# Mutating a minibinder against a DUF3303 protein

The binder covered a strand and a neighbouring helix on the surface of its target, a DUF3303 domain-containing protein from Alcaligenaceae. The starting design, 94 residues long, paired its second strand with that strand and laid its third helix alongside.

Target sequence: MKTYVALMFAKPEDIGTYGKEVAAAIKSVAGSRMIYVEGGAHMVAIGFATNVEEALIRSTFAKLGRSEQRTWVLPLDSAVHIDQALMDWARKQVPVSPFST

Starting binder: GEEERERIFREVIEIVREYGEEVGNGEFFDEVVETVEAAKERNRRAGIVGEVELDIKARSEEEVDQAVDLFFVLIERKPGVFFRFDIEYVPENN

All structures and binding outcomes below came from prediction, not measurement. Each trial mutated the best binder so far, called the parent.

## Trial 1

Against the target, the p.Gly50Arg, p.Glu63Asp, p.Phe72Lys variant was predicted to perform far worse than the parent. It could not be placed reliably. Of the three original residues, only Phe72 in the third helix had made steady contact, resting on target Met8, Gly19 and Val44. A charge probably suited that nonpolar patch poorly.

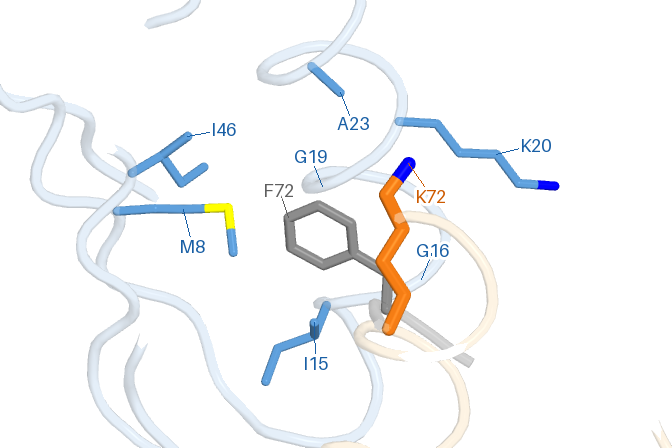
p.Phe72Lys near target Met8, Gly19 and Ile46, with the old side chain gray, the new one orange and target residues blue. Here and below, any dashes link polar atoms that lie close in one sampled model; only those that persist from model to model count as bonds in the text.

## Trial 2

Applied together, p.Val64Asn and p.Phe71His yielded a much looser predicted binder, with an uncertain pose. In the third helix, Val64 had touched target Ser32, while Phe71 had covered target Val37, Glu38, Gly39 and Val44. Both replacements were more polar and may have gained less from burial.

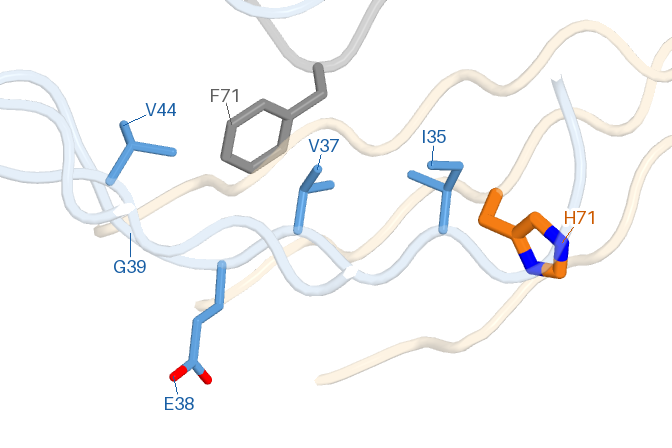
p.Phe71His, laid onto the parent's pose, near target Val37, Glu38 and Val44.

## Trial 3

Per the model, p.Phe72Ile with p.Tyr89Gln probably lowered affinity. The pair removed aromatic rings from the target's Met8 patch and from beside target Arg33, where Tyr89 ended the binder's second strand. No dependable pose emerged to show which loss mattered.

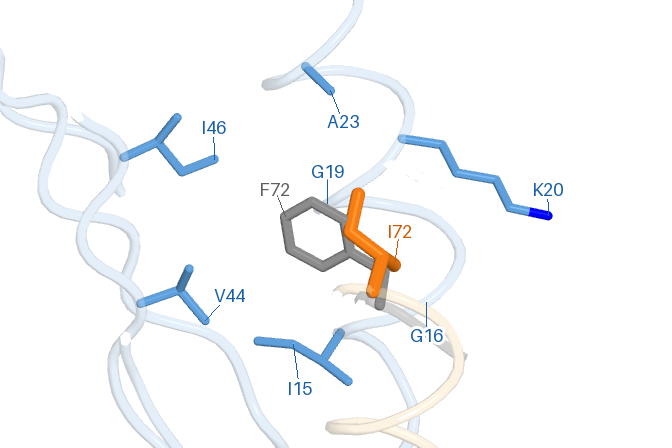
p.Phe72Ile near target Ile15, Gly19 and Val44.

## Trial 4

With p.Phe71Gln and p.Arg84Tyr in place, predicted binding was far weaker than the parent's. The pose was again unresolved. Besides replacing the ring at 71, the pair removed a second-strand arginine that had hydrogen-bonded to target Tyr36 and formed salt bridges with target Glu38 and Asp83.

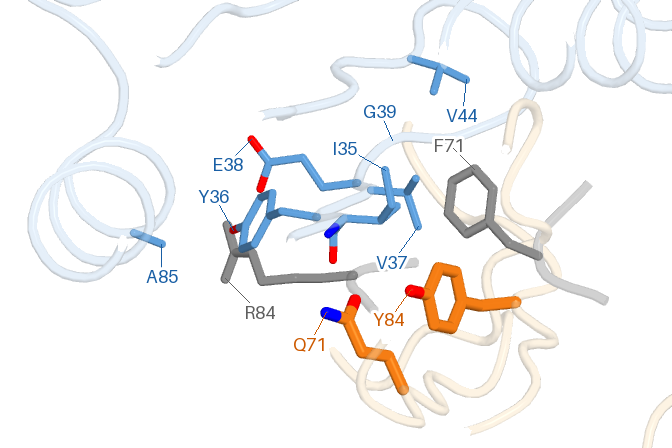
p.Arg84Tyr and p.Phe71Gln, laid onto the parent's pose, near target Tyr36, Glu38 and Val44.

## Trial 5

The binder bearing p.Glu37Arg, p.Phe72Trp and p.Val73Ile was expected to stick about as well as the parent. Trp72 kept the phenylalanine's contacts and added target Lys20 and Ile46, but binder Asp69 lost its salt bridge to Lys20, perhaps offsetting the gain. Binder positions 37 and 73 made no lasting contact. The starting design remained the parent.

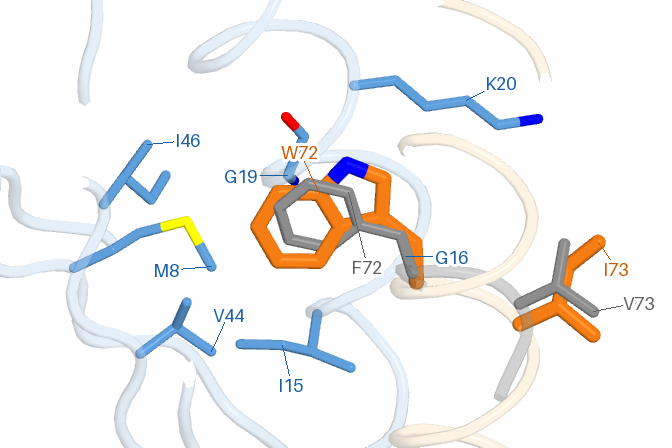
p.Phe72Trp and p.Val73Ile near target Met8, Lys20 and Ile46.

## Trial 6

The p.Val64Tyr, p.Arg84Glu variant outperformed the parent in prediction and replaced it. Where valine had touched target Ser32, Tyr64 lay against target Lys27 and Met34 and hydrogen-bonded to target Tyr36. Glu84 gave up the arginine's salt bridges and rested on target Ile35 and Val37. The strand pairing also slid, with binder Phe85 now bonding to the backbone of target Tyr36 instead of Val37. Tyrosine's reach and hydroxyl plausibly favored this arrangement.

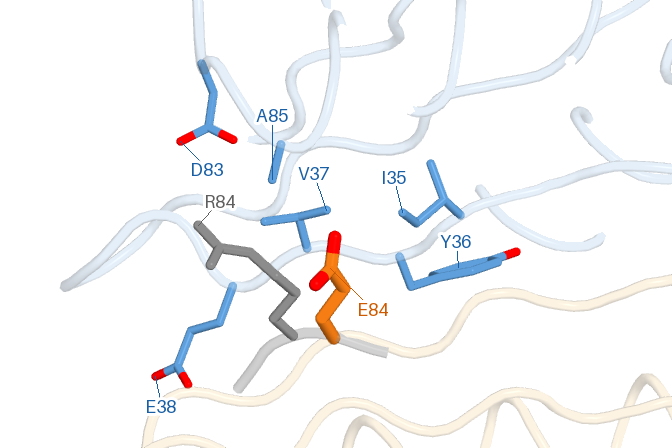
p.Arg84Glu near target Ile35, Tyr36, Val37 and Glu38.

## Trial 7

Introducing p.Glu61Ser, p.Glu84Arg and p.Phe85Leu yielded a tighter predicted binder, which became the parent. In the third helix, Ser61 exchanged a salt bridge with target Lys27 for a hydrogen bond. The restored Arg84 touched target Val37 and Ala85 without recovering its salt bridges. Leu85 kept the backbone bond to target Tyr36 and also nestled against it, while binder Tyr64 reached target Ala23. Closer packing may explain the gain, though no mutation was tested alone.

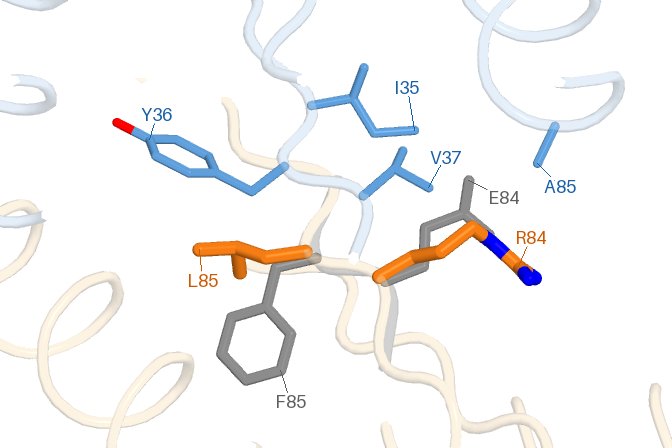
p.Glu84Arg and p.Phe85Leu near target Tyr36, Val37 and Ala85.

## Trial 8

According to the model, p.Tyr64Phe with p.Tyr89Leu probably reduced affinity. Phe64 still met target Lys27 and Met34 but, lacking a hydroxyl, lost the hydrogen bonds to target Tyr36 and the Ala23 backbone. Leu89 kept its backbone bond to target Ser32 but no longer reached Lys27 or Met34. Either loss could have been responsible.

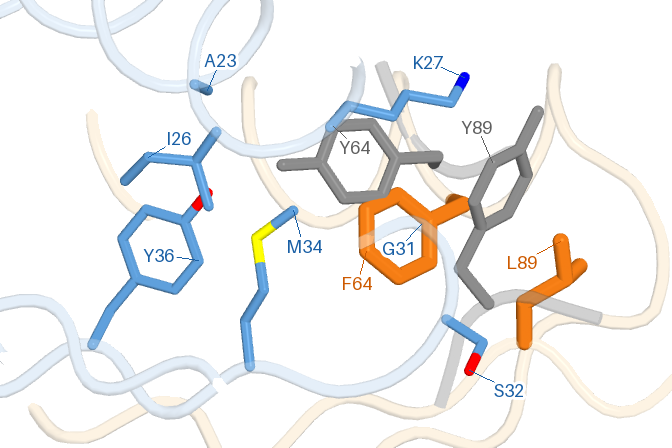
p.Tyr64Phe and p.Tyr89Leu near target Ala23, Lys27, Met34 and Tyr36.

## Trial 9

With p.Tyr64Phe, p.Arg84Ser and p.Leu85Phe, computed binding was far weaker than the parent's. Phe64 again lacked both hydrogen bonds, Ser84 lost target Ala85, and Phe85 kept only its backbone bond to target Tyr36. A second decline with Phe64 suggested that the hydroxyl mattered.

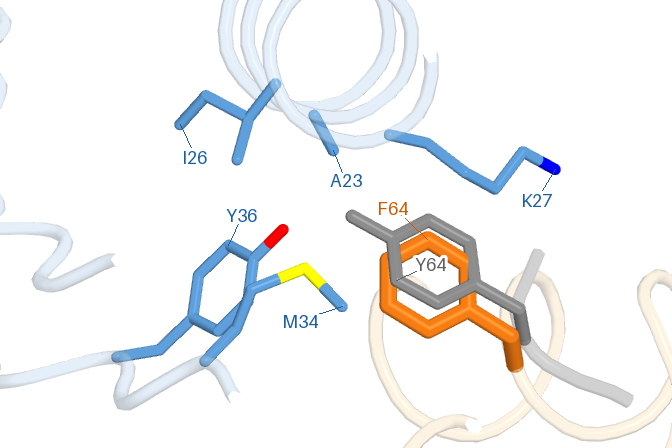
p.Tyr64Phe near target Ala23, Lys27 and Tyr36.

## Trial 10

The binder bearing p.Phe72Met and p.Val81Ala was predicted to hold the target about as well as the parent, which was retained. Met72 kept target Met8, Ile15 and Gly19, trading Gly16 for Tyr36, so a flexible nonpolar chain apparently could replace the ring. Loop position 81 only grazed target Glu38 either way.

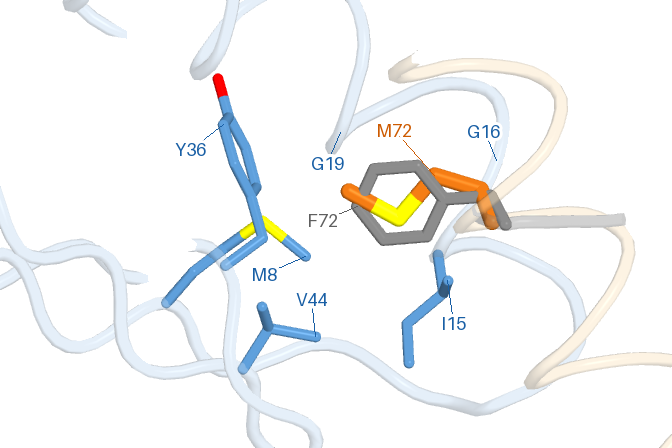
p.Phe72Met near target Met8, Ile15, Gly19 and Tyr36.

## Trial 11

Against the target, the p.Tyr64Val, p.Tyr89Leu variant performed far worse than the parent in the model. The binder shifted, leaving Val64 on target Ser32 and Leu89 on target Arg33. Binder Ser61 lost target Lys27, and binder Val68 lost target Ala23 and Tyr36, suggesting that the tyrosines had helped seat the helix.

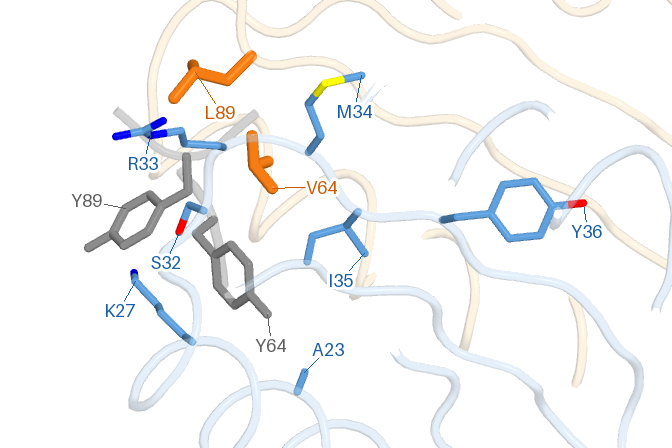
p.Tyr64Val and p.Tyr89Leu near target Lys27, Ser32, Arg33 and Met34.

## Trial 12

Applied to the parent, p.Thr35Ala and p.Glu88Leu gave a tighter predicted binder and were carried forward. Position 35, in the binder's second helix, had no steady target contact. In the second strand, Leu88 replaced a salt bridge to target Arg33 with packing against Ser32 and Arg33. Exposed salt bridges often contribute little, so nonpolar contact may have been worth more. Binder Asp86 also gained a hydrogen bond to target Trp89.

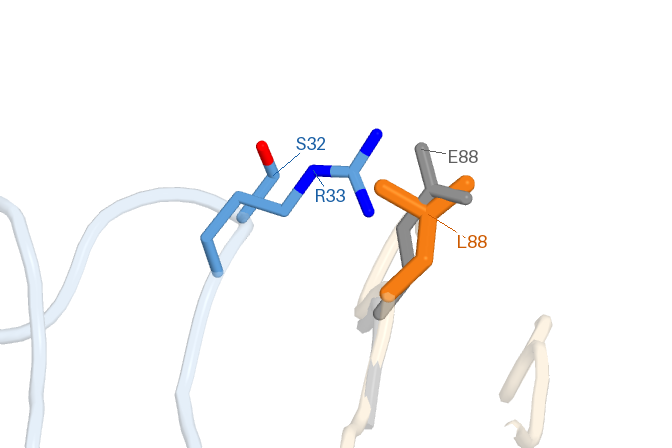
p.Glu88Leu beside target Ser32 and Arg33.

## Trial 13

Per the model, p.Tyr64Val with p.Phe72Leu probably cut affinity sharply. The binder moved, and Val64 merely brushed target Ser32 and Ile35. Leu72 touched target Gly19 and Lys20 but lost Met8, Ile15, Gly16 and Val44. Both ends of the helix's contact surface thus appeared weakened.

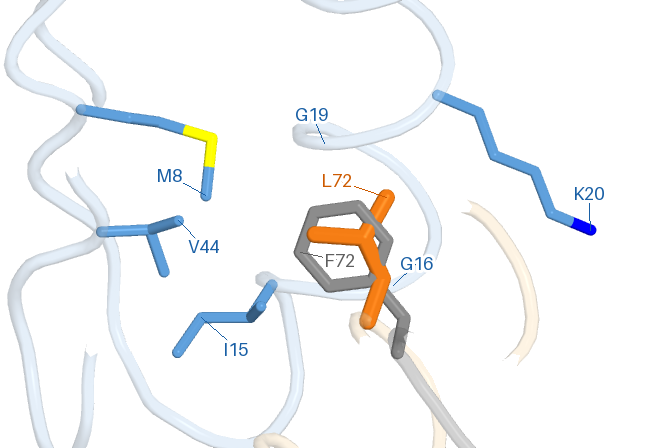
p.Phe72Leu near target Met8, Gly19, Lys20 and Val44.

## Trial 14

With p.Phe72Pro and p.Val81Ala in place, modelled binding fell far below the parent's. Pro72 reached only target Gly19 and Lys20, the pose shifted, and binder Tyr64 left target Ala23. Ala81 made no steady contact but had been tolerated in trial 10, implicating proline, which is small and disrupts helices.

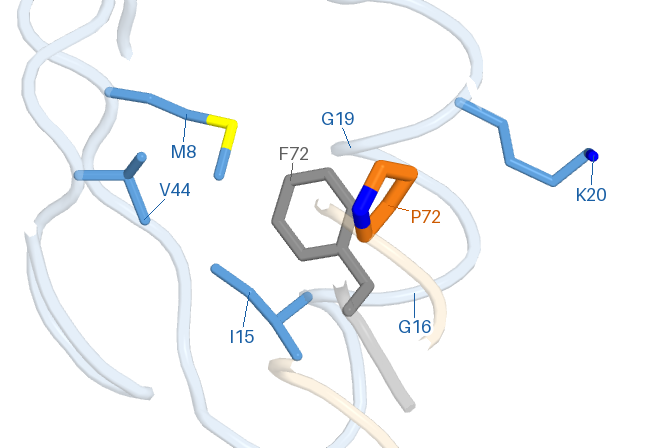
p.Phe72Pro near target Met8, Ile15, Gly19 and Lys20.

## Trial 15

The binder bearing p.Ser61Glu, p.Tyr64Val and p.Leu88Glu was expected to stick far less well than the parent. Glu61 and Val64 scarcely reached target Lys27, the tyrosine's hydrogen bonds vanished, and Glu88 kept target Arg33 but lost Ser32. Neither glutamate formed a salt bridge in compensation.

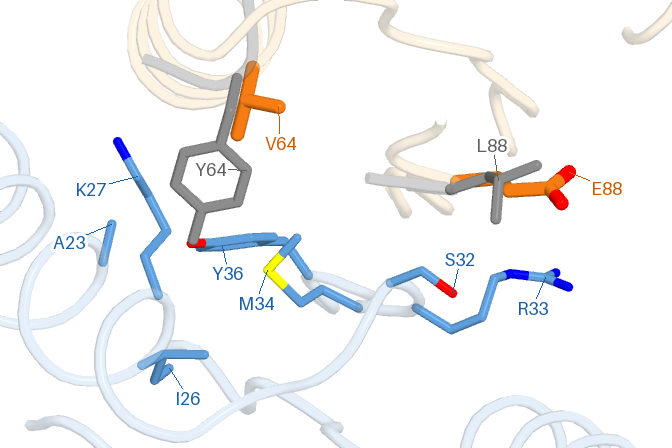
p.Tyr64Val and p.Leu88Glu near target Lys27, Ser32, Arg33 and Met34.

## Trial 16

The p.Phe82Tyr, p.Arg84Asn variant performed on par with the parent in prediction and was not adopted. In the second strand, Tyr82 exchanged target Glu38 for Val37 and hydrogen-bonded to target Asp83. Asn84 kept target Val37 but lost Ala85. Arginine therefore seemed dispensable here, at least alongside Tyr82.

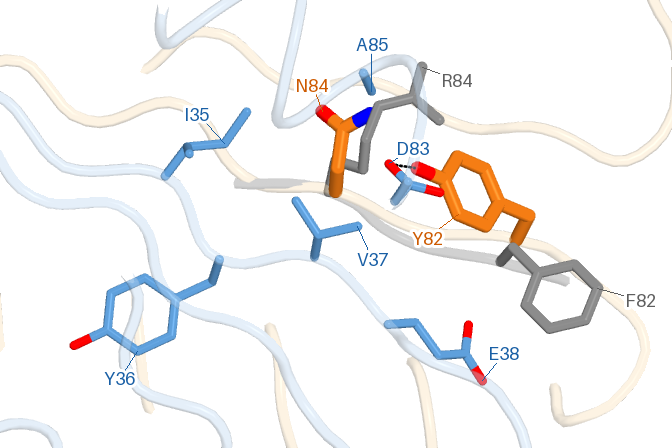
p.Arg84Asn and p.Phe82Tyr near target Val37, Glu38 and Asp83.

## Trial 17

Together, p.Tyr64Val and p.Leu85Phe yielded a far looser predicted binder. Val64 made only glancing contact with target Ser32 and Met34, and Phe85 paired with target Val37 instead of Tyr36, as in the starting design. Binder Val68 again lost target Ala23 and Tyr36. Valine was probably too short to hold the helix in place.

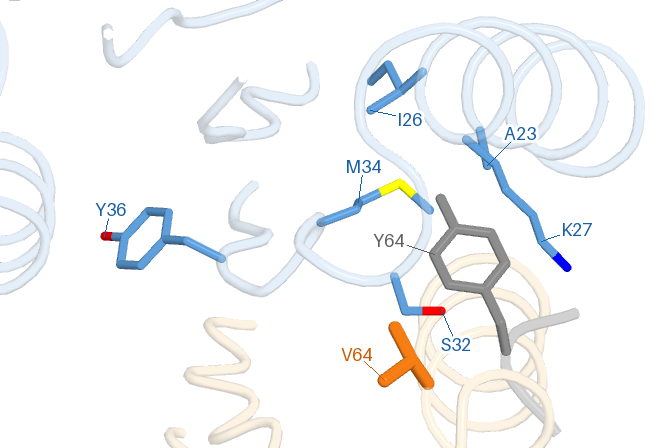
p.Tyr64Val near target Lys27, Ser32, Met34 and Tyr36.

## What the predictions favored

The best design came from trial 12 and carried p.Thr35Ala, p.Glu61Ser, p.Val64Tyr, p.Phe85Leu and p.Glu88Leu. It had a confidently modelled interface and was predicted to bind far better than the starting design.

Final binder: GEEERERIFREVIEIVREYGEEVGNGEFFDEVVEAVEAAKERNRRAGIVGEVELDIKARSSEEYDQAVDLFFVLIERKPGVFFRLDILYVPENN

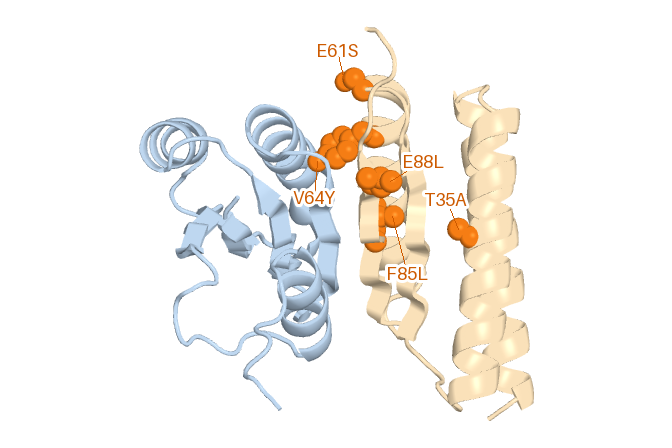
The final complex, with the target pale blue, the binder pale orange and side chains that differ from the start as orange spheres.

On the binder's helix, the predictions favored tyrosine at 64, its ring against target Lys27 and Met34 and its hydroxyl reaching target Ala23 and Tyr36. Position 72 suited a large nonpolar residue reaching target Met8, such as phenylalanine, methionine or tryptophan. Phe71 and Val68 added packing, while Ser61 and Asp65 engaged target Lys27.

On the binder's strand, they favored backbone pairing through residues 83, 85, 87 and 89, with leucines at 85 and 88 and tyrosine at 89. Position 84 accepted several polar side chains.

Although always tested alongside other mutations, the changes to avoid appeared to be removing either tyrosine, placing a polar residue at 71, and placing lysine, proline, isoleucine or leucine at 72.